# Mutating a minibinder against 2-amino-4-hydroxy-6-hydroxymethyldihydropteridine pyrophosphokinase

The target was 2-amino-4-hydroxy-6-hydroxymethyldihydropteridine pyrophosphokinase from *Haematospirillum*.

Target sequence: MSVFVAFGANLTGPCGSPAQAFDAAIILLEQHGVPVTQRSSLWESAPVPRSEQPWYVNAVVQVDTDLPPRDLLNLLHRIESVMGRVRSEPNASRVIDLDLLAYHTYAVGEKGGEELRLPHPRLHERAFVLFPLQEIAPNWIHPVSGACIPDMMAALDPSQEIRCLAAQ

Starting minibinder sequence: RRRRSRRDYYDELREQIKKGGFSKRDTILAQYLFNFLINQVESSRDGDFDEEIEEFLDEIDNPDIRNLLRRIMRKILRERRR

Predicted complex (target, then binder):
Amino acid sequence: MSVFVAFGANLTGPCGSPAQAFDAAIILLEQHGVPVTQRSSLWESAPVPRSEQPWYVNAVVQVDTDLPPRDLLNLLHRIESVMGRVRSEPNASRVIDLDLLAYHTYAVGEKGGEELRLPHPRLHERAFVLFPLQEIAPNWIHPVSGACIPDMMAALDPSQEIRCLAAQ
Amino acid sequence: RRRRSRRDYYDELREQIKKGGFSKRDTILAQYLFNFLINQVESSRDGDFDEEIEEFLDEIDNPDIRNLLRRIMRKILRERRR
């Protein structure tokens, strides 16, 4: 049983760090009845497309939930808002992104609406998803393509720069 | 009577967290949410801000964190009204 959520952040706040933001996101999930059962390390990745913007920090968590996929996605959006709501001004800091990567063996694209696509349609192309996902679910098989994580990683565009923030 | 600064409110937050015996996890969340709220105060206008802050606080499940942040934010709002 495998429900995976991706975390991404580009933080520069005085009281915040990527680790604290990741911890806060996990706490919020648990407070809403979605316990986190596995969490990856933090990974630093280059912006895509390449730009002057700071690098992103990414991670993946596995959650244990009975929420239907649409309800889980709605919860992720509410947590994003709590953690870094951008109200009306583009200069407001973007704090975190939460994406639903996979929900068991569900394959949703025909009727799930434009926001609900499962597995996430680009997870197999993204080093910043595959590296933390391999860390916590090394035996996961893509439910549509049947690909294992090493095969998906071998197909990655090699220009994607990523490294683990493994400092203790 | 001296004016209170942003740092004074952070110090008060830390004191109240310690006094309340908050867990490490609750401390992390409270500090993160406080930083977000203080930034909202600095960028917002009077009126709509109070209701928006209260709605935001209502989404916080932990009542100790919610009540702590509400108390501090209300102090800040009072001092802004002059």
């Amino acid at each position: 049983m495998s429900v995976f959520v991706a975390f991404g952040a580009n933080l520069t706040g005085p009281c915040g760090s990527p680790a604290q933001a990741f911890d806060a996101a996990i706490i919020l999930l648990e407070q809403h009845g979605v316990p986190v059962t596995q969490r990856s390390s933090l990974w630093e990745s280059a912006p895509v497309p390449r730009s002057e913007q700071p690098w992103y920090v990414n991670a993946v968590v596995q959650v244990d939930t009975d929420l239907p996929p649409r309800d889980l996605l709605n919860l992720l959006h509410r947590i994003e808002s709590v953690m870094g709501r951008v109200r009306s001004e583009p200069n407001a800091s973007r704090v975190i992104d939460l994406d639903l990567l996979a929900y068991h063996t569900y394959a949703v694209g025909e009727k799930g609406g434009e926001e609900l696509r499962l597995p996430h349609p680009r997870l197999h192309e993204r080093a910043f998803v595959l590296f933390p996902l391999q860390e916590i679910a090394p035996n996961w098989i893509h439910p549509v393509s049947g690909a294992c994580i090493p095969d998906m990683m071998a197909a990655l565009d090699p220009s994607q720069e990523i490294r683990c923030l493994a400092a203790q | 009577r001296r004016r209170r600064s942003r740092r004074d409110y952070y110090d008060e937050l830390r004191e109240q967290i310690k006094k309340g015996g908050f867990s490490k996890r609750d401390t992390i969340l409270a500090q993160y949410l406080f930083n977000f709220l203080i930034n909202q105060v600095e960028s917002s206008r009077d009126g709509d801000f109070d209701e928006e802050i209260e709605e935001f606080l209502d989404e916080i499940d932990n009542p100790d964190i919610r009540n702590l942040l509400r108390r501090i934010m209300r102090k800040i709002l009072r001092e802004r009204r002059r």

All structures and binding changes described here were predicted by computation, and none was observed experimentally.

## Mutant 1: F36M

The predicted affinity of the F36M mutant came out ahead of the starting design's. The start could not be placed reliably on the target, whereas Met36, in binder helix 2, lay against target Met83, Gly84 and Arg85. A flexible side chain may have fitted there more easily than a rigid ring. This mutant became the reference, the best design so far and the basis for further mutation.

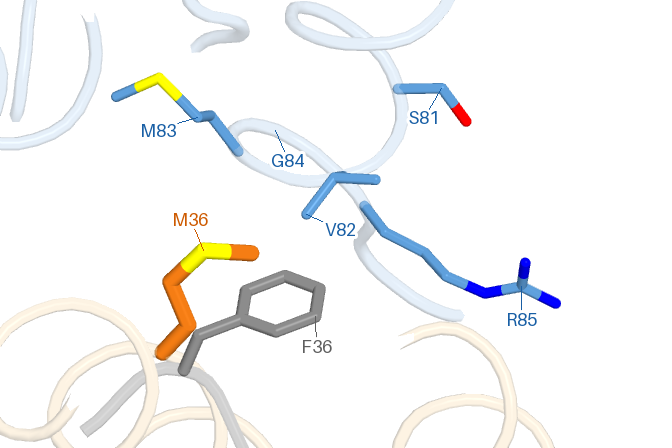
F36M near target Met83, Gly84 and Arg85, with the old side chain gray, the new one orange and target residues blue. Throughout, dashed lines are the polar contacts of just the one model drawn; the description keeps to bonds found in a majority of the models.

## Mutant 2: F56Q/I72L

Following F56Q/I72L, the target was predicted to be bound better than by the reference. In helix 3, Gln56 rested against target Arg85 as Phe56 had, while position 72 in helix 4 made no lasting contact before or after. An amide may have suited this polar neighbour, but neither mutation was tested alone. Both were kept.

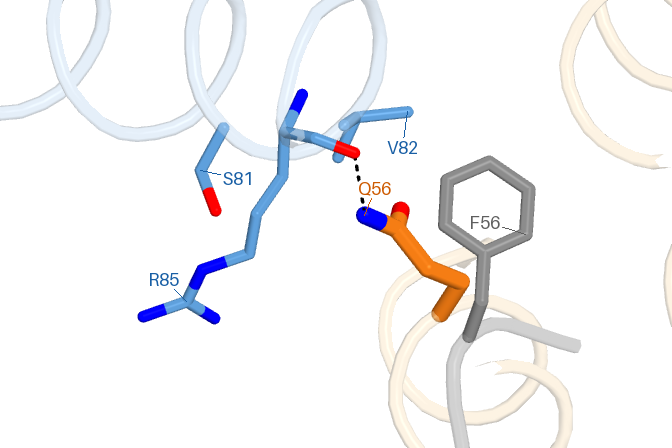
F56Q beside target Ser81, Val82 and Arg85.

## Mutant 3: Y32F

The binder bearing Y32F was modelled to engage the target less tightly than the reference. Tyr32, in helix 2, touched target Cys15, Ala21, Ala24 and Met83 and hydrogen-bonded to the Met83 backbone. Phenylalanine preserved much of the packing but lacked the hydroxyl for that bond, a likely cause of the decline. Binder Met36 also lost contact with Met83. Tyrosine was retained.

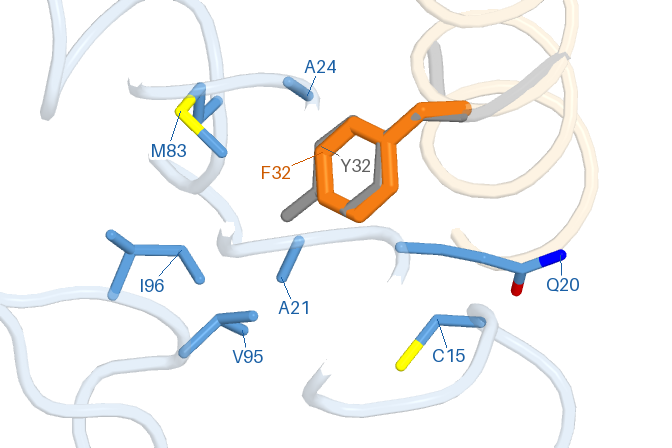
Y32F among target Cys15, Ala21, Ala24 and Met83.

## Mutant 4: Y32F/D61E

Carrying Y32F/D61E, the binder was predicted to bind far worse than the reference. The bond to target Met83 disappeared again. In a binder loop, Glu61 preserved Asp61's salt bridge to target Arg78 but not its hydrogen bond to target His32. New contacts from binder Leu29, Asn35 and Met36 apparently could not compensate, and the pair was discarded.

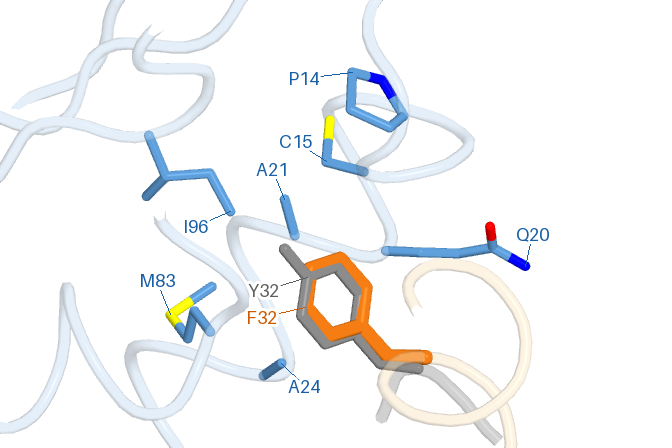
Y32F with target Pro14, Cys15, Ala24 and Met83.

## Mutant 5: Q40R/D61E

The computed affinity of the Q40R/D61E mutant exceeded that of the reference. This time Glu61 kept both the salt bridge to target Arg78 and the hydrogen bond to target His32, and it also leaned against that histidine. Position 40, in helix 2, only grazed the target, first at Arg85 and Arg87, then at Gly84 and Val86. Glutamate's extra reach may have helped, although its effect was not isolated. Both mutations were carried forward.

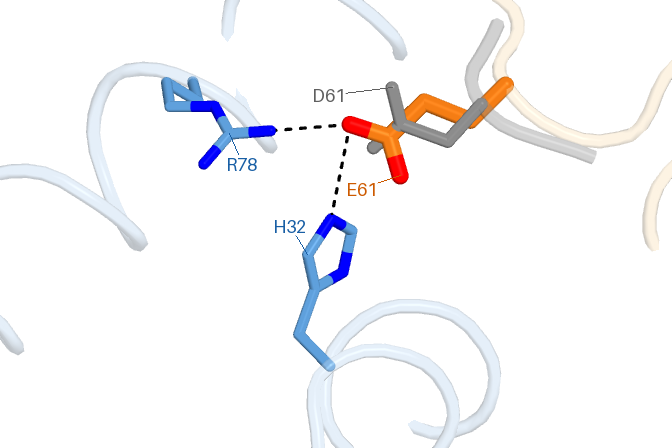
D61E beside target His32 and Arg78.

## Mutant 6: R6V/R25L/N35T

After R6V/R25L/N35T, the target was expected to be bound far worse than by the reference. No dependable binding arrangement emerged. Previously, in helix 2, Arg25 had touched target Ile27 and paired with Glu30, while Asn35 had met target Cys15; Arg6, in helix 1, had no regular partner. Leucine could not form the salt bridge, and β-branched threonine may have unsettled the helix. All three were dropped.

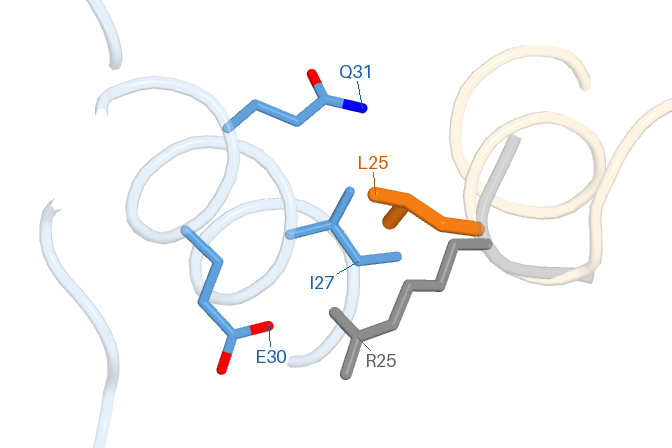
R25L laid onto the earlier design's pose, near target Ile27, Glu30 and Gln31.

## Mutant 7: R7A/Y32F

With R7A/Y32F, the binder was predicted to hold the target much less tightly than the reference. Position 7, in helix 1, made no persistent contact with either side chain. Phe32 again lacked the bond to target Met83, and binder Asn35 and Met36 lost packing, suggesting that the hydroxyl helped seat this stretch of helix 2. Neither mutation was kept.

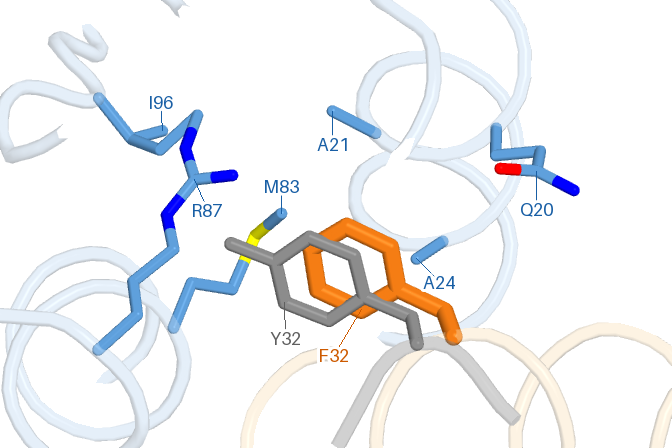
Y32F surrounded by target Gln20, Ala21, Ala24 and Met83.

## Mutant 8: I28R

Carrying I28R, the binder bound far worse than the reference in the prediction. Ile28, in helix 2, had lain against target Ile27; arginine instead formed a salt bridge with target Asp23. Binder Tyr32 and Glu59 lost their hydrogen bonds to target Met83 and Ser81. The new charge pair seemed a poor exchange for hydrophobic packing and those bonds, and isoleucine stayed.

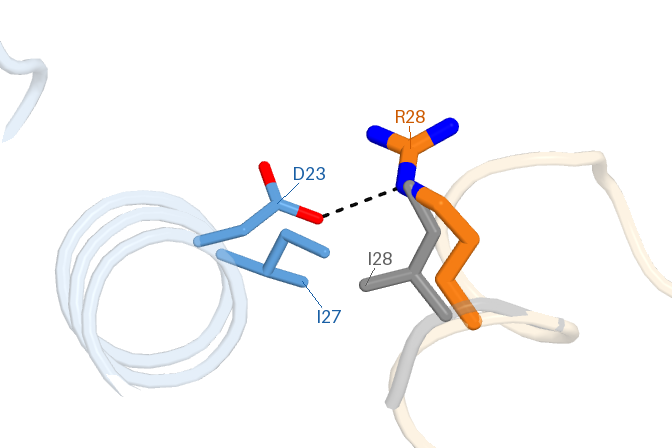
I28R near target Asp23 and Ile27.

## Mutant 9: Y32F/N39S

The modelled affinity of the Y32F/N39S mutant fell far behind that of the reference. The bond from position 32 to target Met83 was missing. Further along helix 2, Asn39 had rested on target Cys15, whereas the shorter serine only brushed Pro14 and Cys15. Binder Gln56 also lost its bond to the target Ser81 backbone, so the disturbance appeared to reach helix 3. The reference was unchanged.

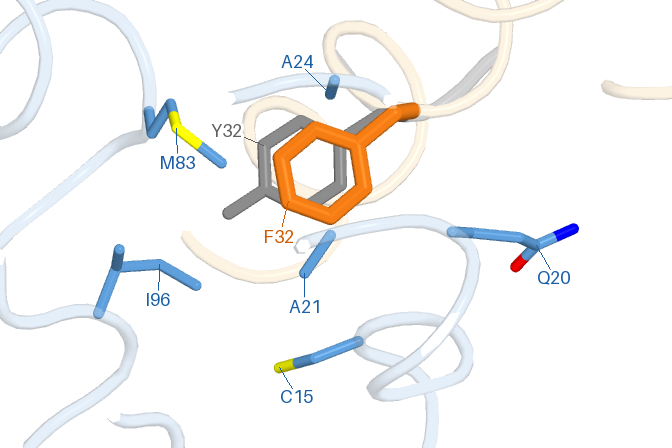
Y32F alongside target Cys15, Gln20, Ala24 and Met83.

## Mutant 10: L33A/N35F/E52A

Following L33A/N35F/E52A, predicted binding to the target was far poorer than with the reference. The mutant could not be positioned reliably. In helix 2, Leu33 had contacted target Val82 and Asn35 target Cys15, while Glu52 in helix 3 had scarcely reached target Ser88. Alanine may have left a gap at position 33, or phenylalanine crowded position 35. The set was rejected.

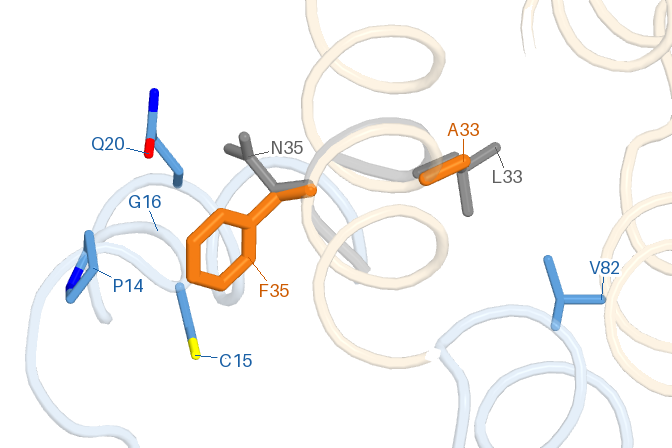
N35F and L33A laid onto the earlier design's pose, near target Cys15, Gly16 and Val82.

## Mutant 11: L29F/E52N

The binder bearing L29F/E52N was computed to engage the target far less tightly than the reference. Its placement too was uncertain. Leu29, in helix 2, had sat against target Leu28, where a bulky ring may not have fitted. The peripheral mutation at position 52 seemed a less likely cause but could not be excluded. Neither was retained.

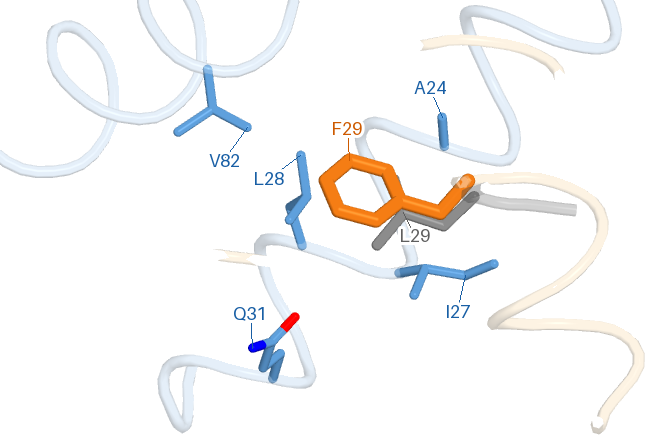
L29F near target Ala24, Ile27 and Leu28.

## Mutant 12: R25Q/L33F/S43E

Carrying R25Q/L33F/S43E, all in helix 2, the binder was predicted to bind better than the reference. Gln25 stayed against target Ile27 and replaced the salt bridge to Glu30 with a hydrogen bond. Phe33 met target Val82 as leucine had, offering a larger nonpolar surface, and position 43 remained without a stable partner. Binder Leu29 gained contact with target Ala24. Closer packing may have contributed, though no single mutation could be credited. All three entered the reference.

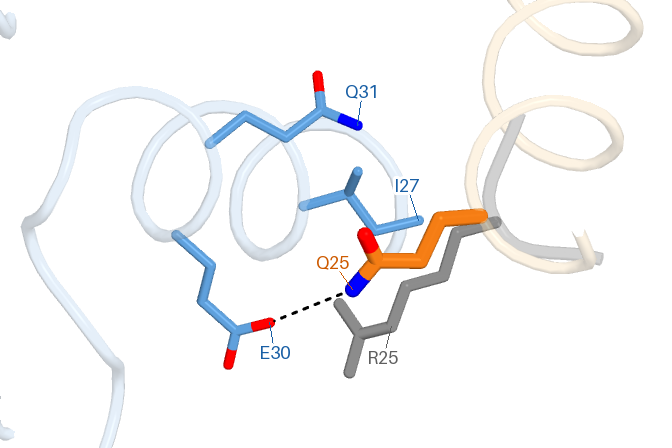
R25Q beside target Ile27, Glu30 and Gln31.

## Mutant 13: Q56E/E61N

The predicted affinity of the Q56E/E61N mutant came out far below that of the reference. Gln56 had by now been hydrogen-bonding to the backbone of target Ser81 and Val82, and Glu61 to target His32. Neither replacement held a contact, and binder Glu59 lost its bond to Ser81. Glutamate, unlike glutamine, cannot donate a hydrogen bond to a backbone carbonyl, which may explain part of the loss. Both mutations were discarded.

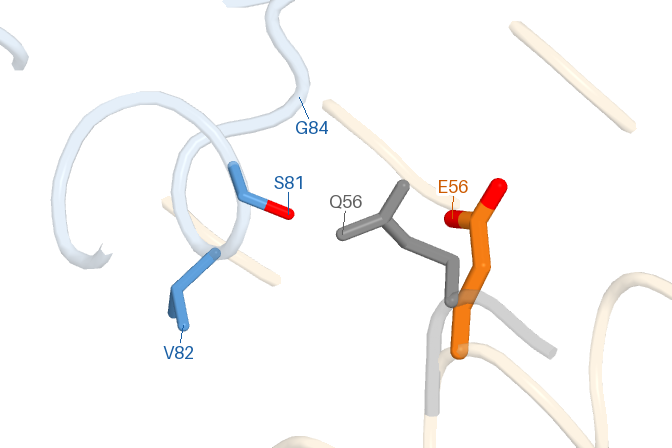
Q56E near target Ser81, Val82 and Gly84.

## Mutant 14: Q25K

After Q25K, the target was expected to be bound worse than by the reference. Lysine maintained the contact with target Ile27 and formed a salt bridge with Glu30 in place of glutamine's hydrogen bond. These contacts did not explain the decline, but complementary charge was evidently no guarantee of improvement. Gln25 remained.

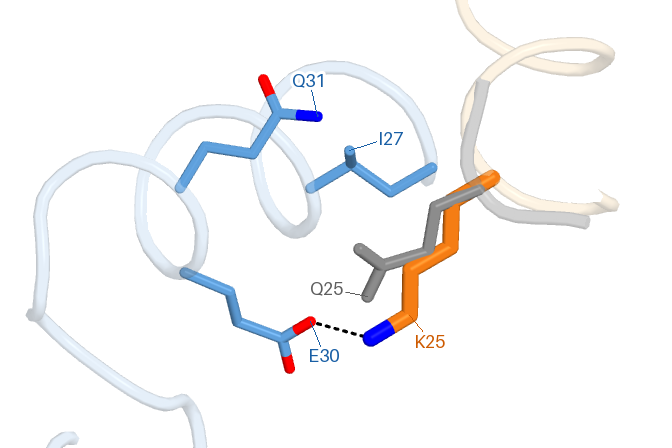
Q25K beside target Ile27, Glu30 and Gln31.

## Mutant 15: R71E

The binder bearing R71E was modelled to engage the target about as tightly as the reference. Neither side chain at this helix 4 position touched the target consistently, which probably explained why reversing the charge mattered so little. The mutation was not adopted.

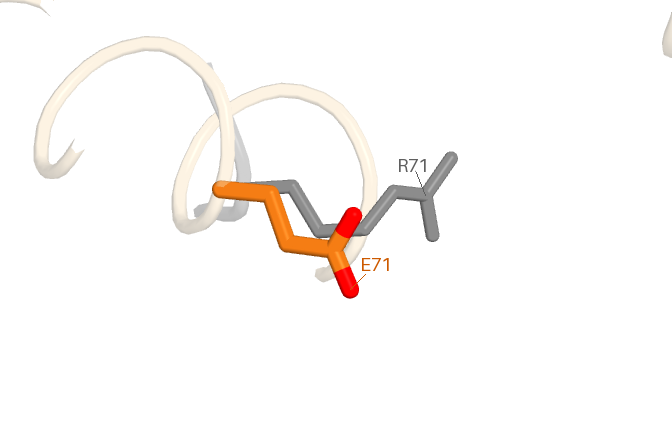
R71E, with no target residue close enough to be drawn.

## Mutant 16: N39S

Carrying N39S, the binder was predicted to bind much like the reference. Asn39 had rested on target Pro14 and hydrogen-bonded to its backbone, whereas serine made only glancing contact. That bond therefore seemed dispensable, which pointed toward Y32F as the main liability in Y32F/N39S, although the reference had since changed. Asn39 stayed.

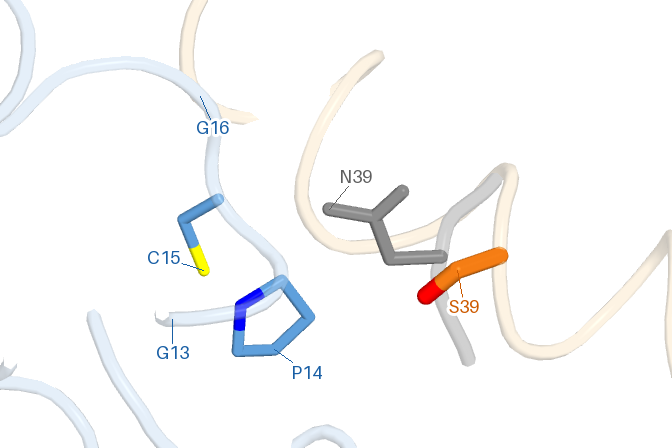
N39S beside target Gly13, Pro14, Cys15 and Gly16.

## Mutant 17: Y32F/E59L

The computed affinity of the Y32F/E59L mutant trailed that of the reference. In helix 3, Leu59 exchanged glutamate's hydrogen bond to target Ser81 for packing against target Leu28, His32, Arg78, Ile79 and Val82. The binder shifted, losing the bonds from its position 32 to target Met83 and from Glu61 to target His32. The added contacts apparently did not repay these losses, and the pair was dropped.

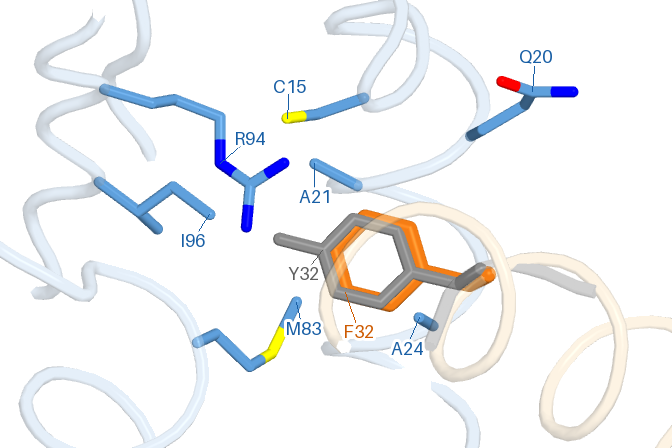
Y32F amid target Gln20, Ala21, Ala24 and Met83.

## Mutant 18: L29I/E59Y

Following L29I/E59Y, the target was predicted to be bound less well than by the reference. Ile29 retained leucine's contacts with target Ala24, Ile27 and Leu28. Tyr59 gave up the bond to target Ser81 and lay against His32, Arg78 and Val82. Binder Phe33 moved from target Val82 to Leu28, and Glu61 lost its bond to target His32. The large ring may have displaced its neighbours, though L29I could also have contributed. Neither was kept.

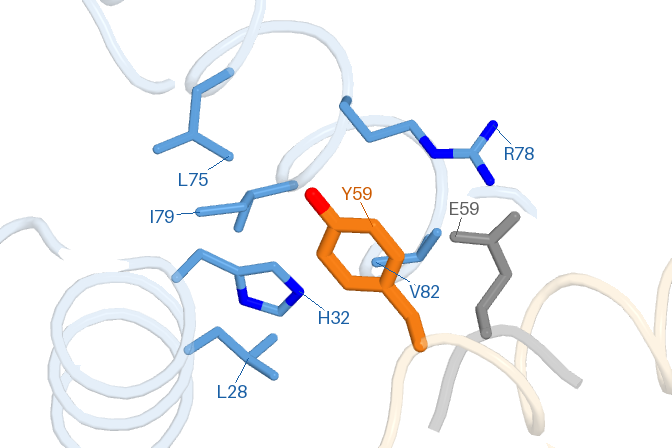
E59Y near target His32, Arg78 and Val82, with the old binder laid onto the new pose.

## The final design: R25Q/L33F/F36M/Q40R/S43E/F56Q/D61E/I72L

Mutant 12 was the best design overall. It was predicted to bind far better than the start, and its interface was modelled with confidence.

Final sequence: RRRRSRRDYYDELREQIKKGGFSKQDTILAQYFFNMLINRVEESRDGDFDEEIEEQLDEIENPDIRNLLRRLMRKILRERRR

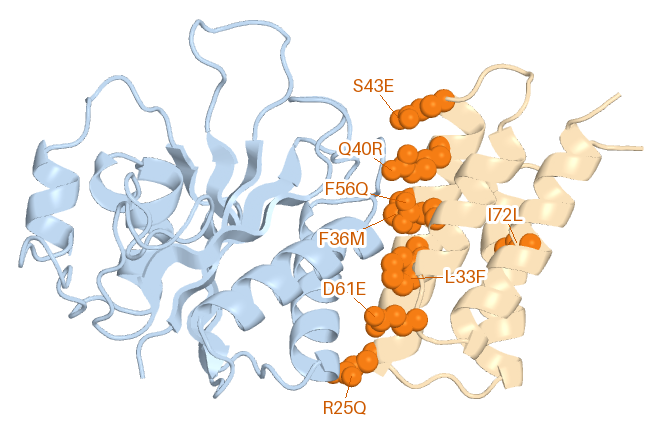
The final complex, with the target pale blue, the binder pale orange and side chains that differ from the start as orange spheres.

## What the target wants from a binder

The predictions favored a largely hydrophobic face on binder helix 2: Ile28 and Leu29 against the target patch of Ala24, Ile27 and Leu28, Phe33 against target Val82, and flexible Met36 against target Met83. At its centre, Tyr32 combined ring packing with a hydrogen bond to the Met83 backbone, and every mutant lacking its hydroxyl fared worse. Polar residues flanked this face. Glutamine was preferred to lysine at position 25, small Asn35 lay beside target Gly16, and position 39 accepted asparagine or serine.

In helix 3 and the adjoining loop, the predictions favored hydrogen-bonding side chains: Gln56 for the backbone of target Ser81 and Val82, Glu59 for target Ser81, and Glu61 for target His32.

They argued most directly against phenylalanine at binder positions 32 and 36, arginine at 28 and lysine at 25. Combined mutations also cast doubt on a ring at 29, alanine at 33, threonine or phenylalanine at 35, glutamate at 56, leucine or tyrosine at 59, and asparagine at 61. Overall, the predictions favored preserving the central packing and hydrogen bonds over adding a salt bridge or extra bulk at their expense.